Engineer: This site on a CheW-like domain-containing protein from Campylobacterales mixes greasy side chains with charged loops and exposed backbone. How does a 72-residue minibinder cover the former while satisfying the latter?

The target sequence is MEDYIIFTIGDNYYALSVASIQRIIQVPSVTAIPNAHPMVEGMMSYEDRVIKVANFRAMMGMESFEESATGKSQKLLIYQTENAFFGIKVDQIEDIKSLDCSTLKHVDRLEANVSFVEMNGVIEIDDKLVNVIKSVTLPMKEREYNGNINGE

The starting binder is SNIIRNIFNYVREYVEYVKDAPKYQLPMMLKSGVGFRFEIDKGHFSLKIYRGKEILFEVESDDVDEFLKLIQ

Predicted structure:
């Protein structure tokens, strides 16, 4: 059993392990970064640090369809793992639940590191299909104007 | 071609679990810049694969078996 935060983007349900989430806050003012990677929405002050804010909708290819989906205030997940520390903007937090991973319909056919959002699979919770996220990767480097930096 | 086939295989795995759902969406963006969106809406199945505004592949069907055949 492991605790998961269940949240929405539009009509879609997602789950992230609580172990990966330091905190949930209201979305603050986010400062745009000139020439930022498209998956980076911008930066924000968080405690004594400046961290990136991921554009999760762009990572999922959803940016053009979510503008007025809910009308409710969005939330920000502070995503922190051994190799990650950034904000993830989501529409609504639905629940925090203990999940038995043995009931997960596991899907992991995509090769590692080919997607920004890597999925574990899908599980049914309270008659809803929830996409269970394994990890979220935000580009850690930006383009260099002094030289040509190839892909990703 | 390889990335499209990988997406086909990935989506086929999800269909096994979600085909009876009245509504389901699986949008994804890959690091290569290729994105896809798999959707079910009241028995209608669709998959779109794109890069930016260019459609690389698009299929839809009201029959799951036909849909699976088109993405094999």
């Amino acid at each position: 059993m492991e605790d998961y935060i269940i949240f929405t983007i539009g009509d879609n349900y997602y789950a992230l392990s609580v172990a990966s989430i330091q905190r949930i806050i209201q979305v603050p003012s986010v400062t745009a970064i000139p020439n930022a990677h498209p998956m980076v929405e911008g930066m924000m002050s968080y405690e004594d640090r400046v961290i990136k804010v991921a554009n999760f909708r762009a990572m999922m290819g959803m940016e053009s369809f979510e503008e007025s989906a809910t009308g409710k205030s969005q939330k920000l997940l502070i995503y922190q793992t051994e190799n990650a520390f950034f904000g993830i903007k989501v529409d609504q937090i639905e629940d925090i639940k203990s999940l038995d991973c043995s009931t997960l319909k596991h899907v992991d056919r995509l090769e590692a590191n080919v997607s920004f959002v890597e999925m574990n699979g899908v599980i049914e919770i309270d008659d809803k299909l929830v996409n269970v996220i394994k990890s979220v990767t935000l580009p850690m480097k930006e383009r260099e104007y002094n030289g040509n930096i190839n892909g990703e | 071609s390889n990335i499209i086939r990988n997406i086909f295989n990935y989506v086929r795995e999800y269909v096994e679990y979600v085909k009876d759902a009245p509504k389901y969406q699986l949008p994804m963006m890959l690091k290569s810049g290729v994105g896809f969106r798999f959707e079910i809406d009241k028995g209608h199945f669709s998959l779109k694969i794109y890069r930016g505004k260019e459609i690389l592949f698009e299929v839809e069907s009201d029959d799951v078996d036909e849909f699976l055949k088109l993405i094999q």

Analyst: It starts with its first helix against target Val107 and Val122, and its first strand reaching from target Asn131 to Met60. All structures and outcomes here are computed, with no experimental confirmation.

Engineer: The first step changes binder Tyr14 to Ile and Gln25 to Asn. Tyr14 rests against target Val107, while Gln25 touches target Asn12 and makes a backbone hydrogen bond to Asn131. Is affinity left intact?

Analyst: No, predicted affinity drops, so the starting design remains the current lead. Ile14 still meets Val107, but Asn25 only grazes its partners, perhaps because it is shorter.

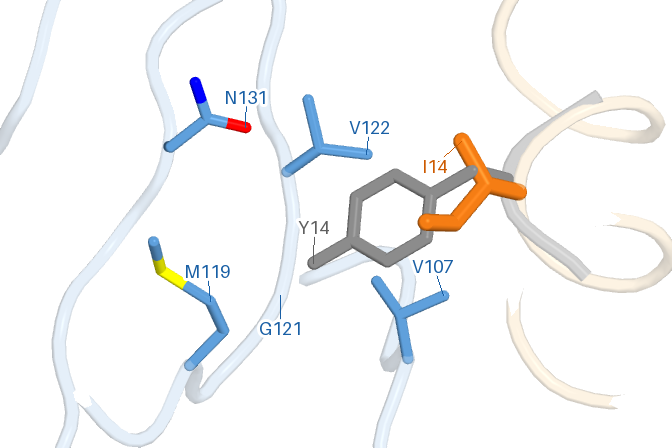
Tyr14 to Ile near target Val107 and Val122, with the old side chain gray, the new one orange and target residues blue. These views use one predicted model apiece and draw its polar contacts as dashes; the discussion ignores those that don't recur across predictions.

Engineer: Next is Tyr14 to Ile with Leu30 to Val. Leu30 lies against target Ser115. What is your estimate?

Analyst: It likely impairs binding, and no reliable placement emerges. Ile14 did not prevent docking before, which casts suspicion on Val30 without isolating it.

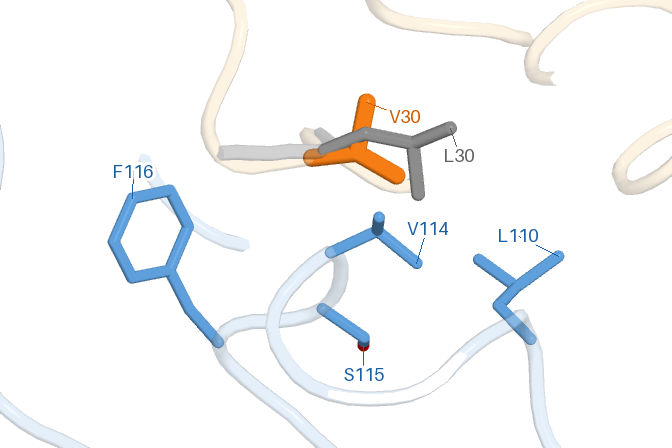
Leu30 to Val near target Leu110, Val114 and Ser115.

Engineer: Binder Val18 contacts target Val122 and Leu129, and Lys23 forms a salt bridge with target Asp11. Would Val18 to Ile with Lys23 to Tyr hurt the grip?

Analyst: Yes, it is predicted to weaken binding. Ile18 keeps only Leu129, and neutral Tyr23 cannot replace the charge pair. Either loss could matter.

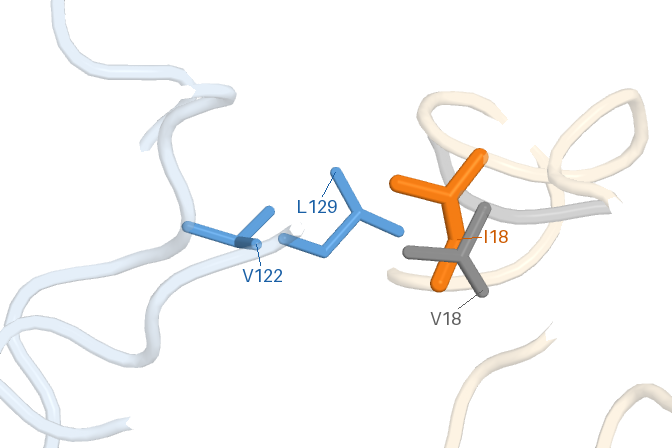
Val18 to Ile beside target Val122 and Leu129.

Engineer: Would Tyr14 to Gln with Arg37 to Leu compromise the hold? Tyr14 covers target Val107, and Arg37 hydrogen-bonds to the backbone of target Gly61.

Analyst: Yes, the prediction is a weaker hold. Gln14 hardly reaches Val107, and Leu37 exchanges the hydrogen bond for contact with target Phe65. A polar amide probably covers valine less well than a ring does.

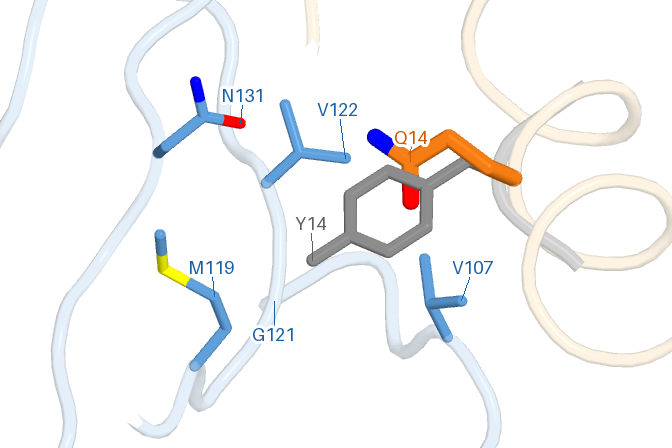
Tyr14 to Gln near target Val107, Val122 and Asn131.

Engineer: Binder Glu13 touches target Val107, and Tyr50 skims target Gly61. Does affinity survive Glu13 to Asp with Tyr50 to Leu?

Analyst: Yes, predicted affinity is about the same, and the current lead stays. Asp13 sits near the like charge of target Asp108, while Leu50 meets target Ser64 and Phe65. A penalty and a gain may cancel.

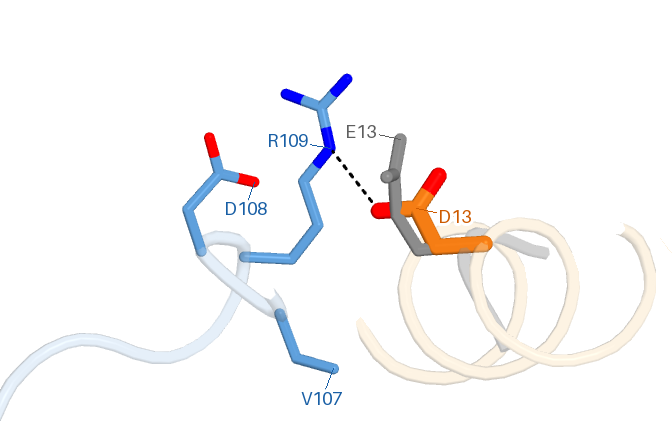
Glu13 to Asp near target Val107 and Asp108.

Engineer: Estimate the effect of Tyr17 to His with Ala21 to Met. Tyr17 spans target Lys105, Val107 and Val122, while Ala21 only brushes target Leu129.

Analyst: They likely impair binding. Met21 settles against Leu129, and His17 keeps Lys105 and bonds to the backbone of target His106. However, it leaves both valines, and that lost nonpolar cover may outweigh the gains.

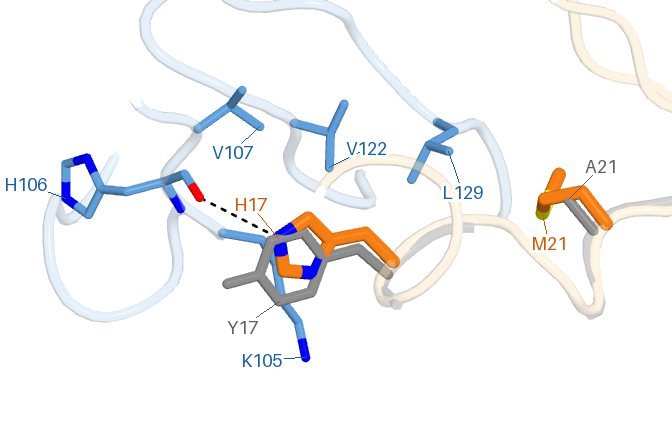
Tyr17 to His and Ala21 to Met near target Lys105, His106, Val122 and Leu129.

Engineer: Would Lys23 to Glu with Leu30 to Asn hurt the grip? Those positions meet target Asp11 and Ser115, respectively.

Analyst: Yes, weaker binding is expected. The salt bridge disappears, Asn30 makes only glancing contact, and binder Met29 loses its backbone bond to target Met59. An acid is plausibly a poor neighbor for Asp11, though both mutations are suspect.

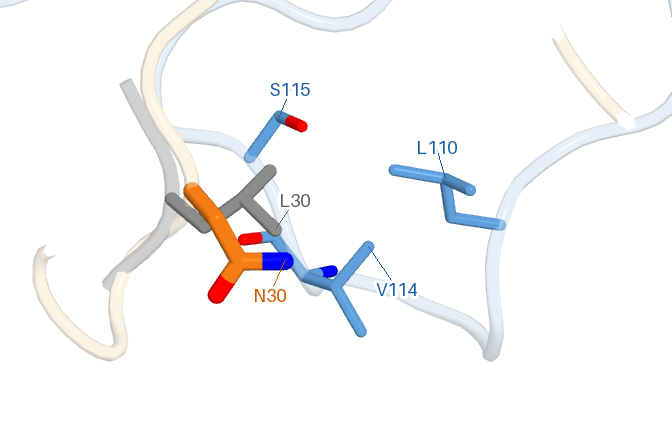
Leu30 to Asn near target Leu110, Val114 and Ser115.

Engineer: Would Tyr17 to Phe with Leu30 to Val compromise the hold? They alter the ring beside target Lys105 and the valines, and the contact with target Ser115.

Analyst: Yes, likely so, and again the docking is uncertain. Val30 is common to both unplaced variants, suggesting that a short, branched side chain fits poorly there.

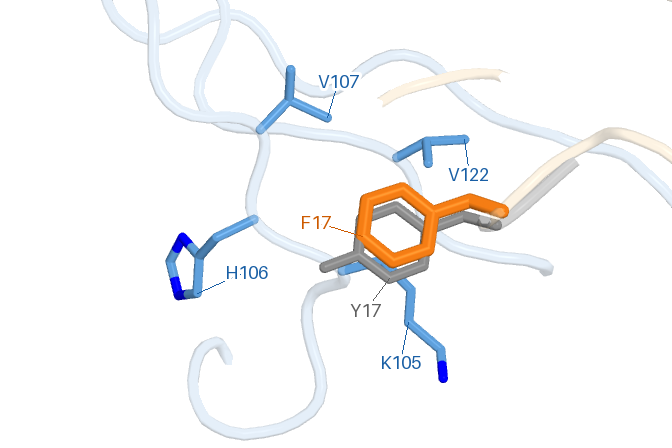
Tyr17 to Phe near target Lys105, Val107 and Val122.

Engineer: Now take Glu13 to Gln and Met29 to Arg. Glu13 touches target Val107. Met29 contacts target Met59, Gly61 and Phe116, and pairs backbones with Met59. Is affinity left intact?

Analyst: Predicted affinity actually rises sharply, and this becomes the current lead. Gln13 keeps Val107 and hydrogen-bonds to the backbone of target Asp108. Arg29 lies along target Met60 and Gly61, bonds to the Ala58 backbone and forms a salt bridge with Glu63. Removing an acid near Asp108 and adding a base near Glu63 both make chemical sense, so the credit cannot be divided.

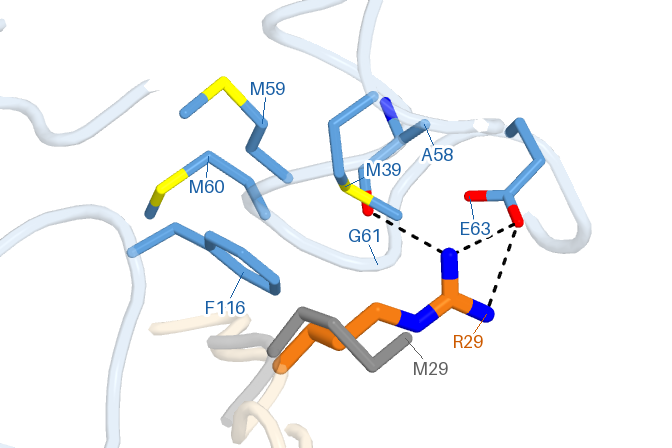
Met29 to Arg near target Ala58, Met60, Gly61 and Glu63.

Engineer: What do you estimate for Gln13 to Leu with Lys31 to Ser? Gln13 has that Asp108 bond, while Lys31 runs along target Val114, Ser115 and Phe116, pairing backbones with Val114.

Analyst: They likely impair binding severely, with no dependable bound arrangement. Leucine's side chain cannot hydrogen-bond and serine offers little surface, but these explanations are tentative.

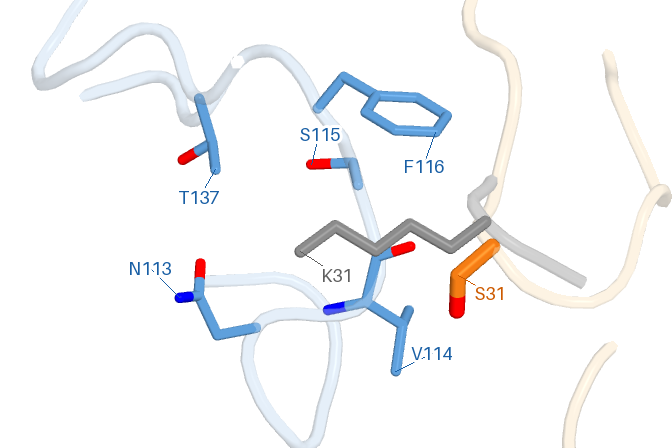
Lys31 to Ser near target Val114, Ser115 and Phe116, with the variant overlaid on the earlier design's pose.

Engineer: Binder Tyr17 now touches target Lys105, His106, Val107 and Val122, and bonds to the His106 backbone. Lys53 has no consistent partner. Would Tyr17 to Ile with Lys53 to Asn hurt the grip?

Analyst: No, they are predicted to improve it, and both carry into the current lead. Ile17 retains Lys105 and Val122, binder Tyr14 gains Val122, and Asn53 still has no regular contact. A compact hydrophobe may let the helix settle differently, though the contacts don't fully explain the gain.

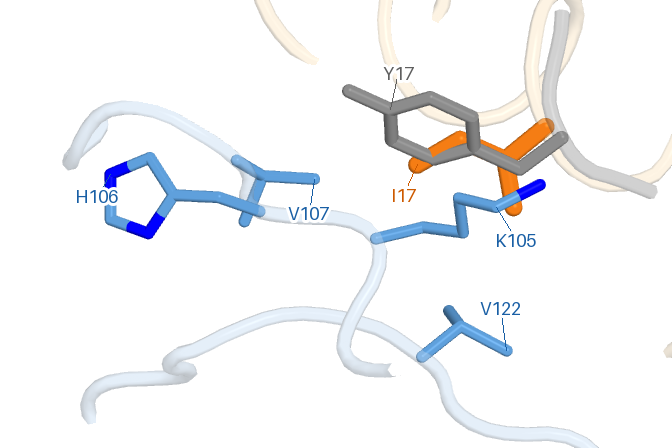
Tyr17 to Ile near target Lys105 and Val122.

Engineer: Would Gln13 to Ile with Leu26 to His compromise the hold? Gln13 engages target Val107 and Asp108, and Leu26 grazes target Asn131.

Analyst: Yes, the modelled hold is far weaker. Ile13 keeps only Val107, and His26 just skims target Met119. The missing Asp108 bond is a plausible cause.

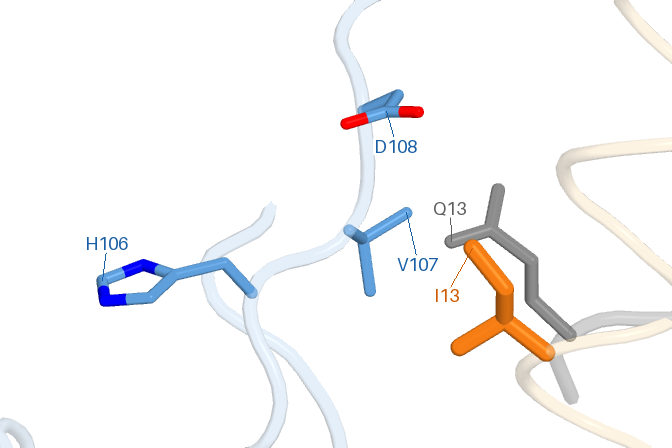
Gln13 to Ile near target Val107 and Asp108.

Engineer: Does affinity survive Gln13 to His with Tyr50 to Arg? Gln13 bonds to target Asp108, and Tyr50 is marginal, beside target Gly61.

Analyst: No, predicted affinity falls steeply. Arg50 bonds to the target Ser64 backbone and meets Phe65, while binder Pro27 and Leu30 lose Phe65 and Ser115, respectively. His13 touches Val107 and Asp108 without the hydrogen bond, suggesting that polarity alone is not enough.

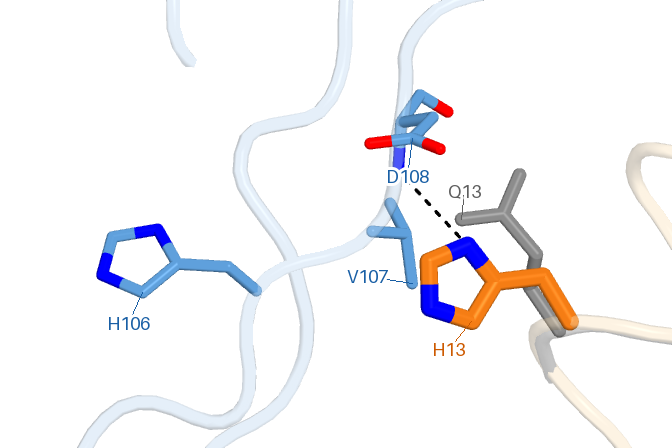
Gln13 to His near target Val107 and Asp108.

Engineer: Estimate Tyr14 to Lys with Arg29 to Leu. Tyr14 covers target Val107 and Val122, and Arg29 engages target Met39, Ala58, Met60, Gly61 and Glu63.

Analyst: They likely impair binding greatly. Lys14 still reaches both valines, but Leu29 keeps only Met39. Losing arginine's salt bridge and hydrogen bond probably hurts, as may placing a charge against valines.

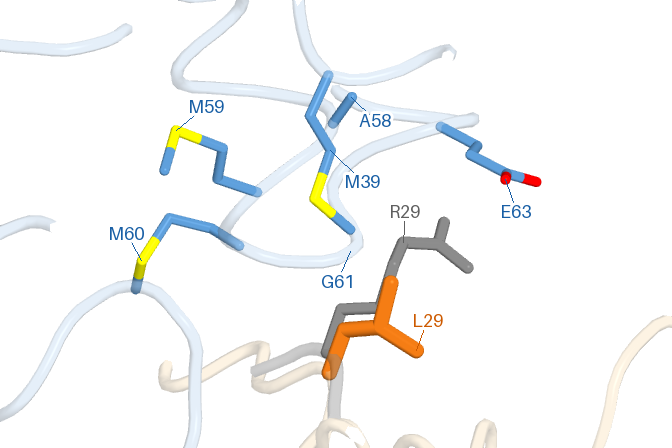
Arg29 to Leu near target Met39, Ala58 and Glu63.

Engineer: Binder Tyr10 rests against target Arg109 and Leu110, and Lys23 still pairs with target Asp11. Would Tyr10 to Ile with Lys23 to Glu hurt the grip?

Analyst: Yes, far weaker binding is predicted. Ile10 trades Arg109 for target Asp108, Glu23 finds no lasting partner, and binder Asn6 loses its hydrogen bond to target Glu111. The charge reversal is again a suspect.

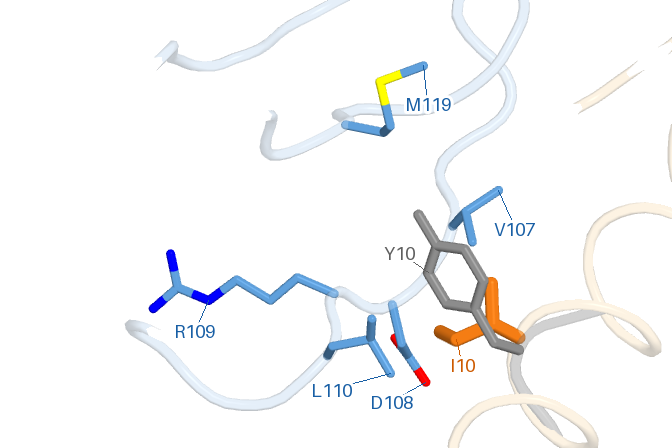
Tyr10 to Ile near target Asp108, Arg109 and Leu110.

Engineer: Would Tyr10 to Arg with Tyr24 to Phe compromise the hold? Tyr10 has those same partners, while Tyr24 contacts target Leu129 and hydrogen-bonds to Asn131.

Analyst: Yes, the expected loss is large. Arg10 gains a salt bridge with target Glu118 and a bond to the Asp108 backbone, but leaves Arg109. Phe24 stays in contact without its hydrogen bond, and the Asn6 bond goes too. The new polar links apparently do not repay those losses.

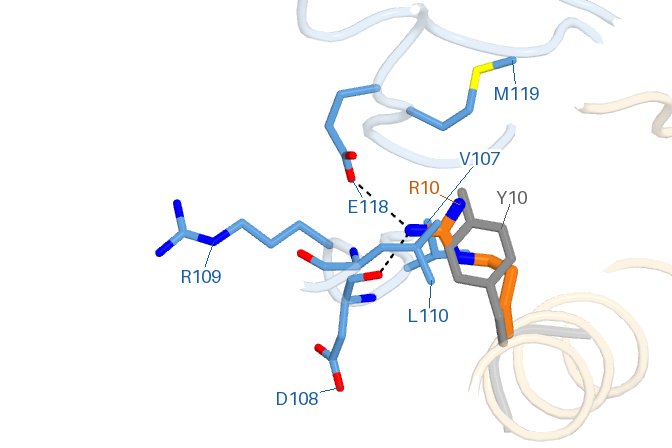
Tyr10 to Arg near target Asp108, Leu110 and Glu118.

Engineer: Gln13 engages target Val107 and Asp108, and Val18 meets target Val122 and Leu129. Do Gln13 to Tyr and Val18 to Tyr leave affinity intact?

Analyst: No, computed affinity plunges. Tyr13 bonds to the target His106 backbone and Tyr18 to that of Val122, but they give up Asp108 and Leu129. The binder's Lys23 salt bridge also breaks, so the bulky rings may be displacing their neighbors.

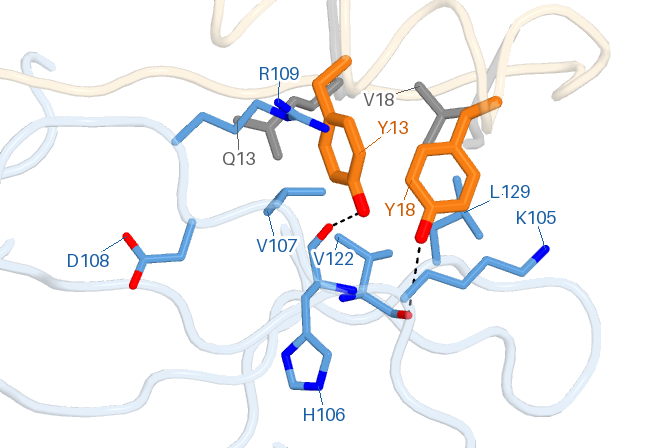
Gln13 to Tyr and Val18 to Tyr near target His106, Val107 and Val122.

Engineer: What is your estimate for Tyr10 to His with Leu30 to Met? Tyr10 contacts target Arg109 and Leu110, and Leu30 now meets target Leu110, Val114 and Ser115.

Analyst: They likely impair binding. Both keep their partners, and His10 adds target Val107 and a bond to the Asp108 backbone, so the contacts don't explain the decline.

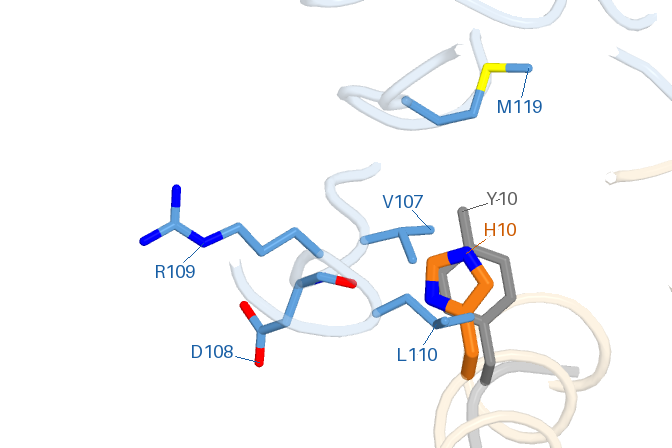
Tyr10 to His near target Val107, Asp108, Arg109 and Leu110.

Engineer: Which design comes out best overall?

Analyst: The one carrying Glu13 to Gln, Tyr17 to Ile, Met29 to Arg and Lys53 to Asn. It is predicted to bind far better than the start, with a confidently modelled interface.

Its sequence is SNIIRNIFNYVRQYVEIVKDAPKYQLPMRLKSGVGFRFEIDKGHFSLKIYRGNEILFEVESDDVDEFLKLIQ

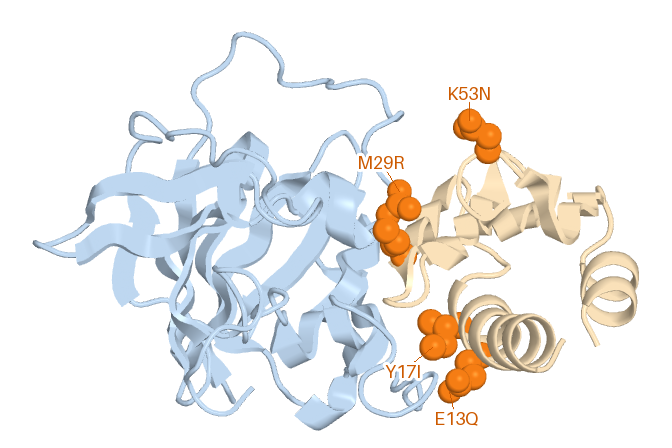
The final complex, with the target pale blue, the binder pale orange and side chains that differ from the start as orange spheres.

Engineer: What does this target want from a binder?

Analyst: Mutations came in pairs, so individual preferences are inferences. On the binder's helix, the predictions favor tyrosines at 10 and 14 and compact hydrophobes at 17 and 18, covering target Leu110, Val107, Val122 and Leu129. Position 13 suits glutamine, a neutral amide that reaches the Asp108 backbone.

Along the strand, they favor Lys23 and Arg29 opposite target Asp11 and Glu63, Tyr24 and Gln25 bonding to target Asn131 and Asn12, and leucine at 30. Binder Met28 and Lys31 pair backbones with target Met60 and Val114.

They disfavor losing either positive charge, replacing Gln13 with a hydrophobe or ring, enlarging Val18 and shortening Leu30. They also caution against buying a new hydrogen bond at the expense of established contacts.